Substitutions in an antibody Fv modelled against ferrous iron transport protein A

The surface that the binder covers on ferrous iron transport protein A, from a Nitrososphaeria archaeon, combines a strand running into a glycine-rich loop, a lysine-bearing helix and a segment near the N-terminus. None of these binders was made or assayed, and all structures and binding effects are computed.

Target sequence: MVERSMDYDAGSKPLNVYPLSIIEEGKTVKIVKIVGGRGLVRRLYEIGLLPGAEIQVLRNSKHGPVIIRNSLSGTFSLGFGVAKKIMVEVMQ

Starting Fv: VH: EVQLVESGGGLVQPGGSLRLSCAASGFTSDFDLIHWVRQAPGKGLEWVGAIWWDDGDTNYADSVKGRFTISADTSKNTAYLQMNSLRAEDTAVYYCARSFIFINLGALDYWGQGTLVTVSS VL: DIQMTQSPSSLSASVGDRVTITCRASQVIIYYLAWYQQKPGKAPKLLIYAASRLQSGVPSRFSGSGSGTDFTLTISSLQPEDFATYYCQQDYIDPYTFGQGTKVEIK

This is the structural model for those sequences.
């Protein structure tokens, strides 16, 4: 299943956590962690993207912006470099 | 098996420069970030900065911003810490360490053995 | 920056004792907290990540608890090899700051 670990060379207890930048279109994910400093975290917080938030990936070409929907705050375009710093857990 | 080895430490005068290397071997594709952490003699650990292995994006502690630069050459599986305008308070053992979010959410699970930098006139 | 304050700075204990070390963050860090052990002349070793998850290969006498700002490392029955310095580190928002350390000494 797609929510299974993609990378098995990481050891005995892999987490089900992935960069948002690689999440397939149509998937709903929950933000686990934002890997960055206060400025990045604050900007994402302002649009509802914080740990625990659920978002749906609407478009991801894997080499351009990732389009997401946050049910509380709307639809946003995230640059690829930003999306790779948002760690998510795939829901069903 | 992941191994990290620091090198390039030594004695340098205040105001001088030094470049440290962090050579990685084993499963180097398992890195999200390479971190530099230092420890002054008899003191605690201080995070210095980190680099994203894949695109080279960096962040630094305020104590070193503008003086230290982290870079990587993925073709050589090596990260670097360029230290400029060195001060006595930069005297420390410098460690490199990796994080891999998939395994432990960014905790530092593999560390090198460290290299000593002494800044002294 | 998020400041990490450990208590105590040092302690003396006997083999078999239960040891508790605390770490307080100056801001909420949820559970993004790791604990490390360091012996003299050696690199730190990861013990606990995500506040309470035991790193592979670490003895089960080590445990972590807490969330938000207050965290605890517990060694349920101190062994001779556990005499070392222990550090907490937040990995929530860079710079990823460490606590000042807690030295555990044999009584």
């Amino acid at each position: 299943m797609v929510e299974r670990s993609m990378d098995y060379d990481a050891g005995s207890k892999p987490l089900n956590v992935y960069p948002l930048s690689i999440i397939e279109e149509g998937k709903t994910v929950k933000i686990v962690k934002i890997v960055g400093g206060r400025g990045l975290v604050r900007r994402l917080y302002e649009i509802g993207l914080l740990p625990g938030a659920e978002i749906q990936v609407l478009r991801n070409s894997k080499h351009g912006p990732v389009i997401i929907r946050n049910s509380l705050s709307g639809t946003f375009s995230l640059g690829f470099g930003v999306a790779k710093k948002i760690m998510v857990e795939v829901m069903q | 098996e992941v191994q990290l080895v620091e090198s390039g430490g030594g004695l340098v005068q205040p105001g001088g420069s030094l470049r440290l290397s962090c050579a990685a071997s084993g499963f180097t594709s398992d890195f999200d970030l390479i971190h530099w952490v230092r420890q002054a003699p008899g003191k605690g650990l201080e995070w210095v900065g980190a680099i994203w292995w894949d695109d080279g994006d960096t962040n630094y502690a305020d104590s070193v911003k503008g003086r230290f630069t982290i870079s990587a050459d993925t073709s050589k599986n090596t990260a670097y810490l360029q230290m400029n305008s060195l001060r006595a308070e930069d005297t420390a053992v410098y460690y490199c360490a990796r994080s891999f979010i998939f395994i432990n959410l960014g905790a530092l699970d593999y560390w090198g053995q460290g290299t000593l930098v002494t800044v002294s006139s | 920056d998020i400041q990490m304050t450990q208590s105590p700075s040092s302690l003396s204990a006997s083999v078999g004792d239960r040891v508790t070390i605390t770490c307080r963050a100056s801001q909420v860090i949820i559970y993004y907290l790791a604990w490390y052990q360091q012996k003299p002349g050696k690199a730190p070793k990861l013990l606990i990540y995500a506040a309470s998850r035991l790193q592979s290969g670490v003895p089960s006498r080590f445990s972590g608890s807490g969330s938000g700002t207050d965290f605890t490392l517990t060694i349920s029955s101190l062994q001779p090899e556990d005499f070392a310095t222990y550090y907490c580190q937040q990995d929530y928002i860079d710079p990823y700051t460490f606590g000042q350390g807690t030295k555990v000494e044999i009584k």

Binder residues are marked HC (heavy chain) or LC (light chain), and unmarked residues belong to the target. Numbering is sequential along each chain and follows no antibody scheme. In the starting model, CDR-H2 meets Val35, Lys84 and Lys85, CDR-H3 reaches Leu15 and Met87, and the light chain lies along the stretch from Val32 to Arg38. Each variant is built on the best design so far and compared with it.

Predicted affinity after HC F31Y/D32E stands above that of the starting design. Neither original CDR-H1 residue holds a steady contact. HC Tyr31 rests against Pro19, Phe80 and Lys84 and hydrogen-bonds to Ser21, while HC Glu32 stays unengaged. The pose shifts, bringing HC Asp30 to Phe80 and Lys84 but breaking a backbone hydrogen bond between HC Phe102 and Leu15. The new hydroxyl plausibly anchors the ring at Ser21, although the two substitutions are not separated. Both are carried forward.

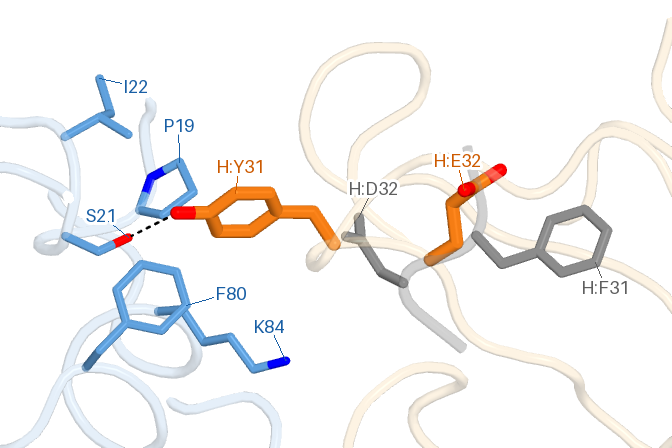
HC F31Y/D32E near Pro19, Ser21, Phe80 and Lys84, with the old binder laid onto the new pose, old side chains gray, new ones orange and target residues blue. These views use one predicted model apiece and draw its polar contacts as dashes; the discussion ignores those that don't recur across predictions.

With HC D54S, modelled affinity is retained at about the level of the best design so far. In CDR-H2, a salt bridge to Lys84 becomes a hydrogen bond, and the pose shifts. The charge appears dispensable, perhaps because neighbouring HC Asp55 also pairs with this lysine. The substitution is not adopted here.

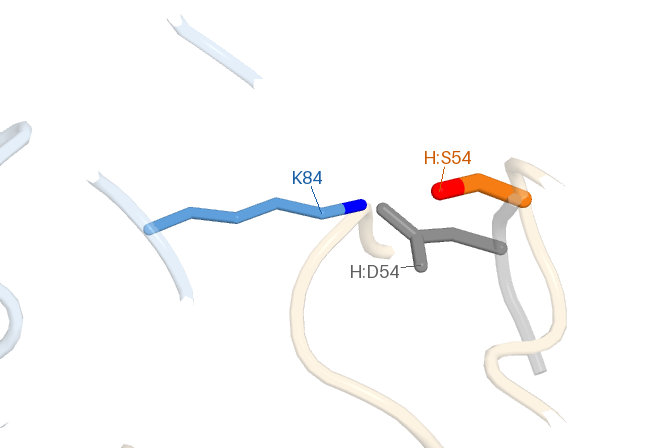
HC D54S beside Lys84.

The HC Y31M/D57A, LC Y32P/Y96Q variant is predicted to bind far less strongly than the best design so far. No reliable complex emerges, so only the former contacts can be described. The substitutions remove the tyrosine at Ser21, the HC Asp57 salt bridge to Lys85, the CDR-L1 ring against Lys33 and a marginal CDR-L3 contact with Val35. Proline may also distort CDR-L1, but no single cause can be assigned.

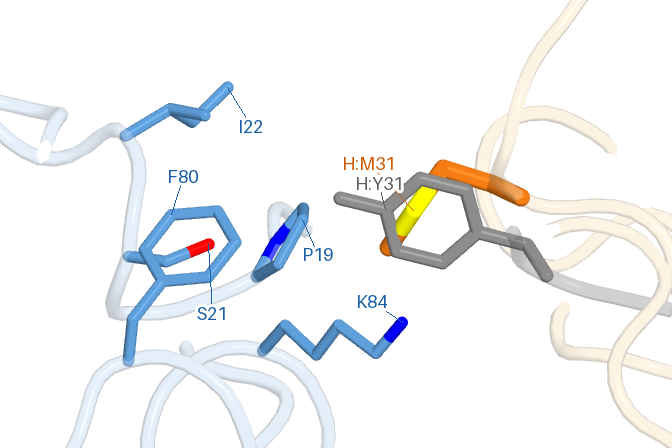
HC Y31M with Pro19, Ser21, Ile22, Phe80 and Lys84.

For HC D57I, LC D94T, the computed verdict is a loss. HC Ile57 touches Lys85 but cannot form the aspartate's salt bridge. In CDR-L3, LC Thr94 turns a faint contact into hydrogen bonds with the backbone of Gly36 and Gly37. The pose shifts, and CDR-H1 loses its bonds to Ser21 and the HC Asp30 link to Lys84. These heavy-chain losses probably outweigh the gains at the glycine loop.

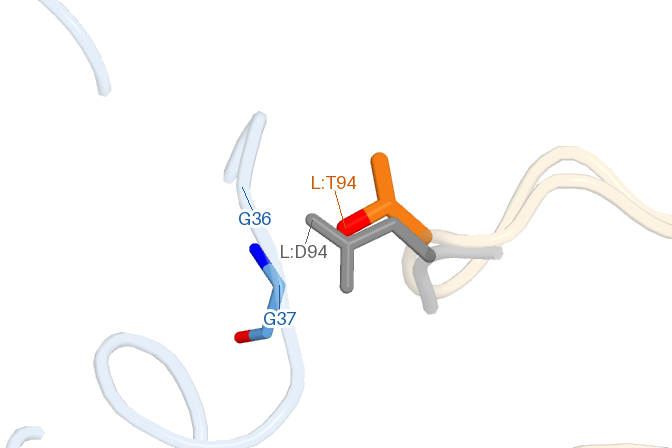
LC D94T beside Gly36 and Gly37, with the old binder laid onto the new pose.

When HC Y31G/D54P is examined, predicted binding is diminished. The tyrosine's contacts around Pro19 and Ser21 and the aspartate's salt bridge to Lys84 disappear. Neither replacement engages the target, and the Fv takes a different pose. Since serine is tolerated at HC 54, the missing tyrosine or the backbone constraint of proline is a likelier cause than the lost charge.

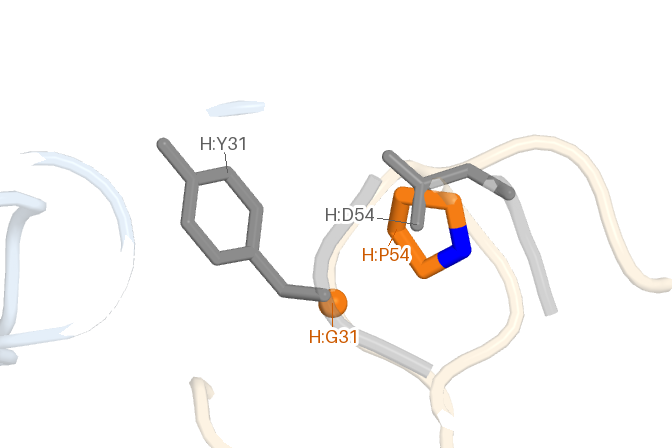
HC Y31G/D54P, with the old binder laid onto the new pose and no target residue close enough to be drawn.

After HC Y31W/I101K, LC Y31L/Y32G, expected affinity stands far below that of the best design so far. The model settles on no dependable binding mode. HC Ile101 of CDR-H3 previously lay against Pro19 and Met87, a nonpolar setting that should suit lysine poorly. Tryptophan lacks the hydroxyl that reached Ser21, and CDR-L1 loses both its ring on Lys33 and a slight contact with Val17. Any of these could contribute.

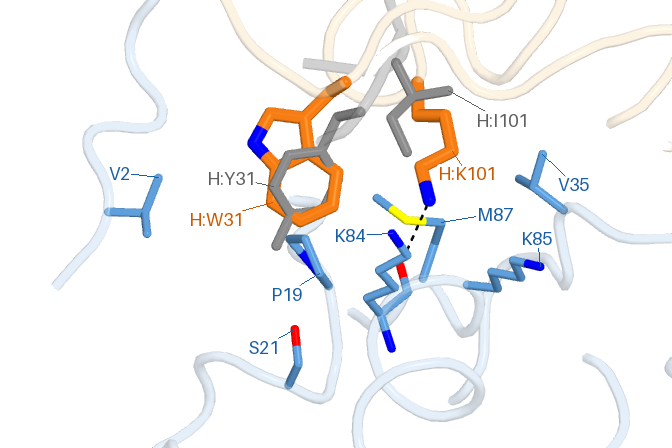
HC Y31W/I101K with Pro19, Ser21, Val35, Lys84, Lys85 and Met87.

With LC Y32R/Y92N, modelled affinity falls relative to the best design so far. Both tyrosines lay against Lys33, and LC Tyr92 also bonded to the Val32 backbone. LC Arg32 finds no steady partner, and LC Asn92 makes only a backbone hydrogen bond to Lys33. In the shifted pose, Lys33 gains polar partners in LC Asp94 and LC Tyr96, while HC Asp55 loses its salt bridge to Lys84. The result suggests that polar bonds do not replace rings along the lysine's hydrocarbon stem.

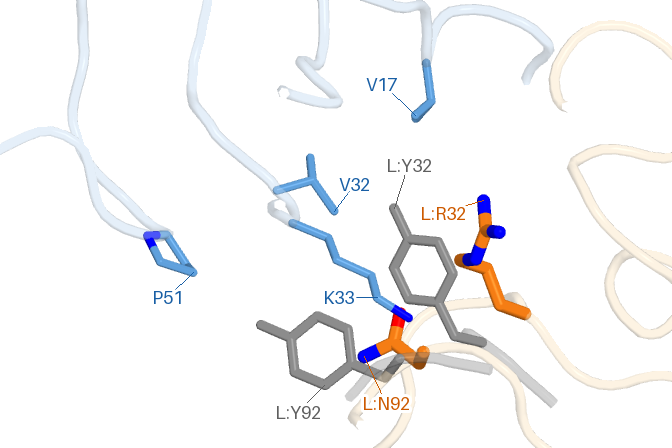
LC Y32R/Y92N with Val17, Val32, Lys33 and Pro51.

The HC F102I variant is predicted to bind about as strongly as the best design so far. The CDR-H3 phenylalanine touched Met6, Pro19 and Ile22, whereas isoleucine keeps only Pro19. HC Ile101 also loses Met87, and LC Tyr32 gains Val32. A smaller hydrophobic side chain seems sufficient here, and the best design is unchanged.

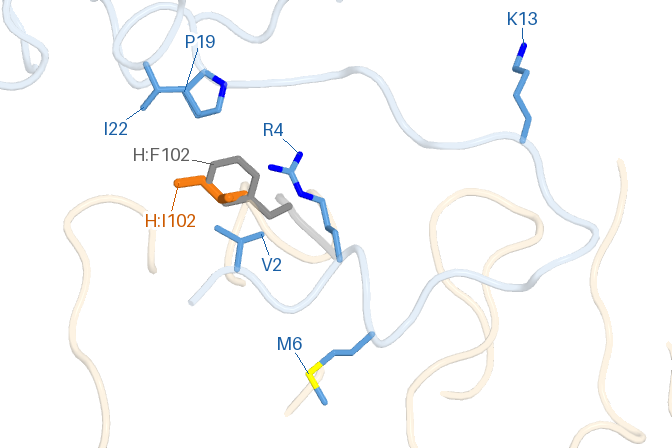
HC F102I with Met6, Pro19 and Ile22.

For LC Y32F, the computed verdict is a large gain. Without the hydroxyl, the ring lies against Val32 as well as Lys33. LC Asp91 forms a salt bridge with Lys33, while LC Tyr92 gives up its hydrogen bond to the Val32 backbone. A purely nonpolar ring probably fits better against the valine and the lysine stem, letting the lysine's charged tip meet the aspartate. This substitution is carried forward.

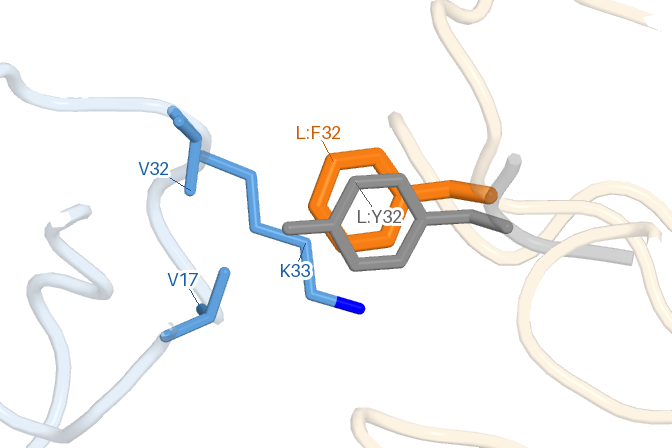
LC Y32F with Val17, Val32 and Lys33.

When HC D54Y/N59L, LC A50F/D94Y is examined, predicted binding is reduced. LC Phe50 in CDR-L2 firms up a slight contact with Leu15, and LC Tyr94 settles against Val35 and Gly36. However, HC Tyr54 abandons Lys84, HC Leu59 keeps Gly36 but loses the asparagine's hydrogen bond to the Gly37 backbone, and the LC Asp91 salt bridge to Lys33 breaks as the pose shifts. The added bulk apparently fails to repay these polar losses.

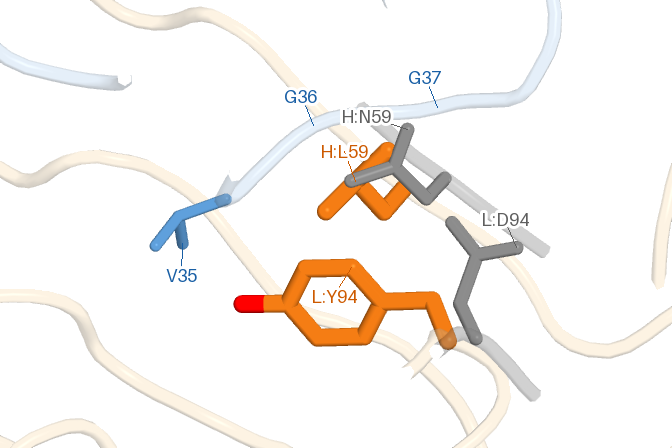
HC N59L and LC D94Y with Val35, Gly36 and Gly37.

Predicted affinity after HC D54S/F100D/F102I, LC D94S stands above that of the best design so far. HC Ser54 hydrogen-bonds to Lys84 in place of the salt bridge, and HC Ile102 keeps Pro19 but releases Ile22. Neither residue at HC 100 holds a steady contact, LC Ser94 only grazes Gly36, and HC Asn59 loses its bond to Gly37. The contacts do not explain the gain. HC D54S and HC F102I were each neutral on an earlier background, which hints at the other substitutions or a combined effect. All four are carried forward.

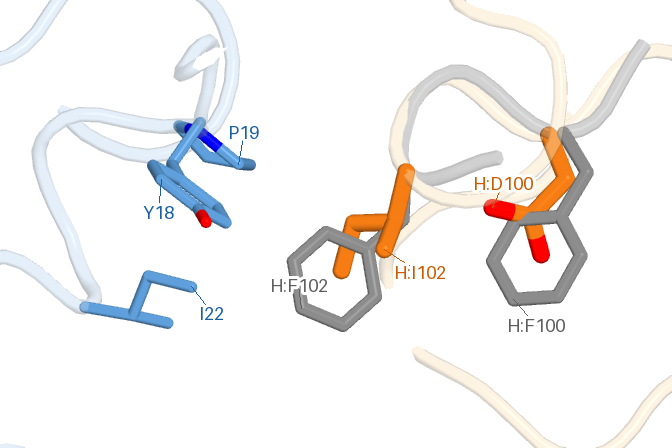
HC F102I/F100D with Tyr18, Pro19 and Ile22.

With HC S54N, modelled affinity stays about level with the best design so far. The serine's hydrogen bond to Lys84 gives way to a faint contact, so even this bond appears to contribute little. Serine remains.

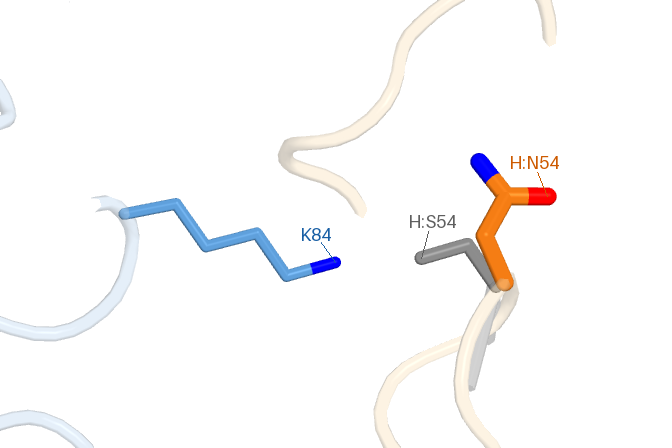
HC S54N beside Lys84.

The LC S94N variant is expected to bind about as strongly as the best design so far. Asparagine hydrogen-bonds to the backbone of Gly36, which serine only brushed, and HC Asn59 trades close contact with Gly37 for a hydrogen bond. Such bonds may do little more than replace those to water, and the substitution is not kept.

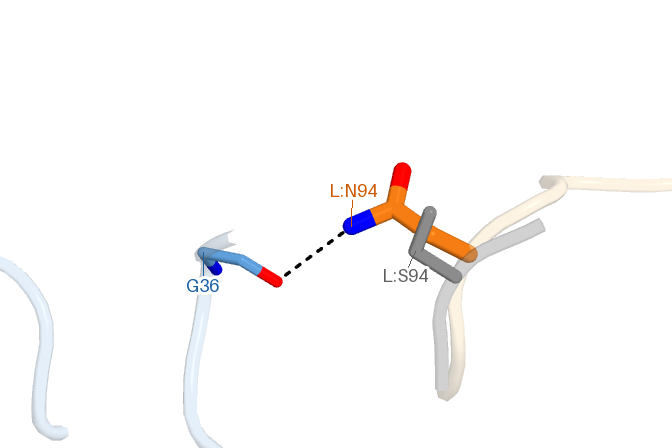
LC S94N beside Gly36.

For LC S52P, the computed verdict is neutral. The CDR-L2 serine bonded to the backbone of Ala10, whereas proline rests against Gly11. This part of the interface seems to accept either interaction, and serine is retained.

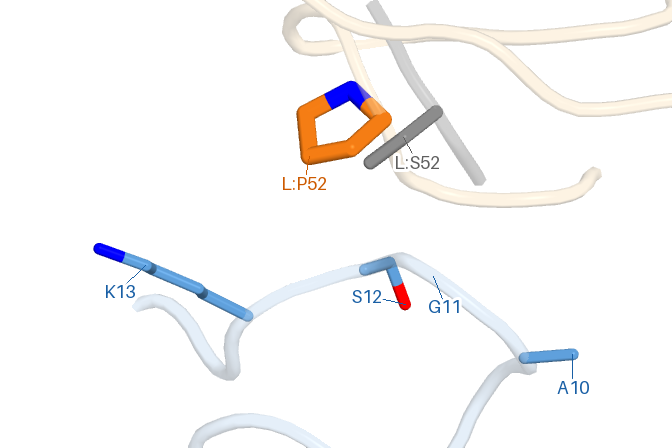
LC S52P with Ala10, Gly11, Ser12 and Lys13.

When HC D30S/L105S, LC D91Q/Y92M is examined, predicted binding is weakened. The backbone hydrogen bonds from HC 30 to Lys84, and from HC 105 and LC 91 to Lys33, survive. LC Met92 also preserves the tyrosine's contacts with Lys33 and Pro51. However, HC Ser30 leaves Phe80, neutral LC Gln91 cannot form the salt bridge to Lys33, and HC Asp55 loses its bridge to Lys84. The lost charge pairs are a plausible, though not isolated, cause.

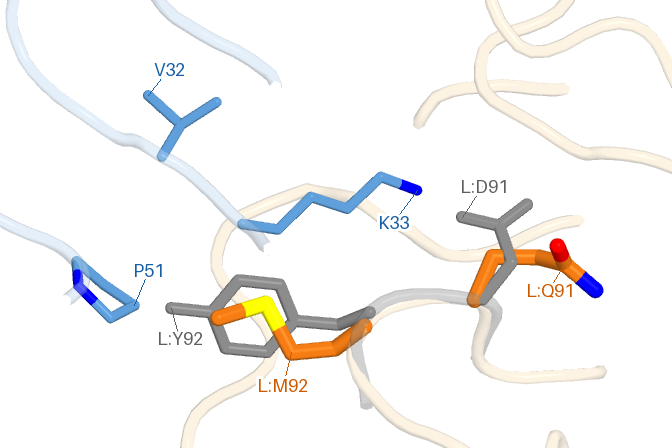
LC Y92M/D91Q with Val32, Lys33 and Pro51.

After LC F32Y/S94G, expected affinity stands below that of the best design so far. LC Gly94 gives up only a marginal contact with Gly36. The restored tyrosine still touches Val32 and Lys33, but the LC Asp91 salt bridge disappears and the LC Tyr92 bond to Val32 returns. This mirrors LC Y32F and points to the hydroxyl, although glycine may also contribute.

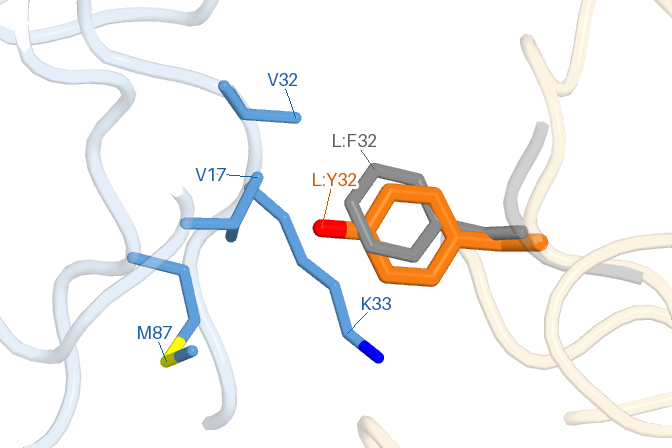
LC F32Y with Val17, Val32, Lys33 and Met87.

With HC Y31D/W52L/L105F, LC Y96E, modelled affinity drops far below that of the best design so far. HC Asp31 forms a salt bridge with Lys84 but leaves Pro19 and Ser21. HC Leu52 keeps only Lys85, losing the tryptophan's contacts with Val35 and Lys84 and its hydrogen bond to the Val35 backbone. HC Phe105 adds contacts with Leu15 and Val17, while LC Glu96 loses a light touch on Val35 and Gly36. Salt bridges from HC Asp55 to Lys84 and HC Asp62 to Arg38 also break. Removal of the two heavy-chain rings probably outweighs the additions.

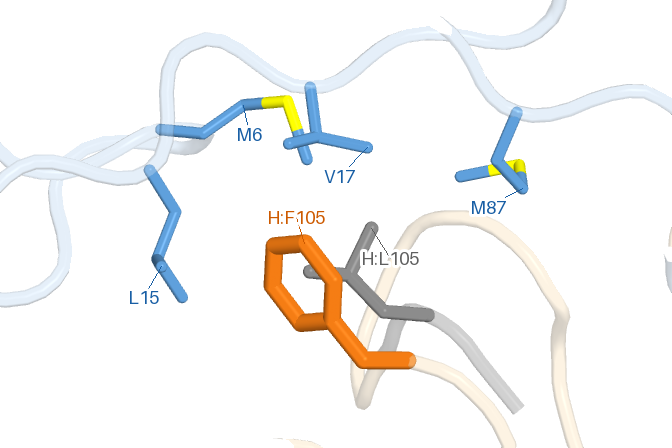
HC L105F with Met6, Leu15, Val17 and Met87.

The best design overall carries HC F31Y/D32E/D54S/F100D/F102I and LC Y32F/D94S. It is predicted to bind far more strongly than the starting Fv, with a confidently modelled interface.

Final Fv: VH: EVQLVESGGGLVQPGGSLRLSCAASGFTSDYELIHWVRQAPGKGLEWVGAIWWSDGDTNYADSVKGRFTISADTSKNTAYLQMNSLRAEDTAVYYCARSDIIINLGALDYWGQGTLVTVSS VL: DIQMTQSPSSLSASVGDRVTITCRASQVIIYFLAWYQQKPGKAPKLLIYAASRLQSGVPSRFSGSGSGTDFTLTISSLQPEDFATYYCQQDYISPYTFGQGTKVEIK

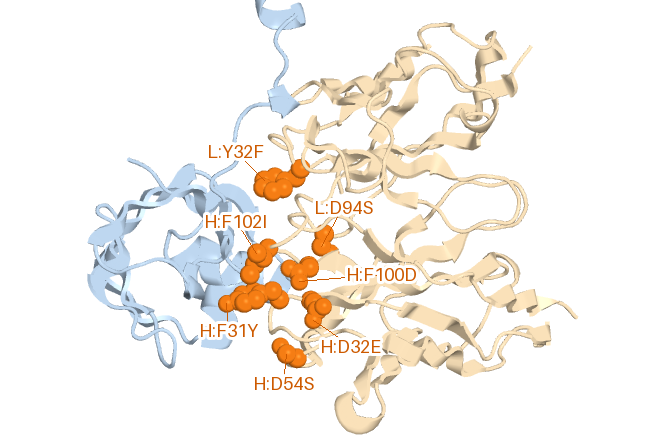
The final complex, with the target pale blue, the binder pale orange and side chains that differ from the start as orange spheres.

The predictions favor a binder that meets this target's lysines with rings along their stems and carboxylates at their tips. At Val32 and Lys33, the clearest preference is phenylalanine over tyrosine at LC 32, accompanied by LC Asp91 and LC Tyr92. Around Lys84 and Lys85, the best model uses HC Trp52, HC Asp55 and HC Asp57, with HC Tyr31 reaching Pro19 and Ser21 and HC Ile101 covering Pro19, Val35 and Met87. Support for these residues other than LC Phe32 comes from contacts and combined substitutions. There is latitude for small polar residues at HC 54 and LC 94, phenylalanine or isoleucine at HC 102, and serine or proline at LC 52. The predictions disfavor combinations that strip the central rings, put charge against the nonpolar patch, or trade the salt bridges at Lys33 and Lys85 for extra hydrophobic contact.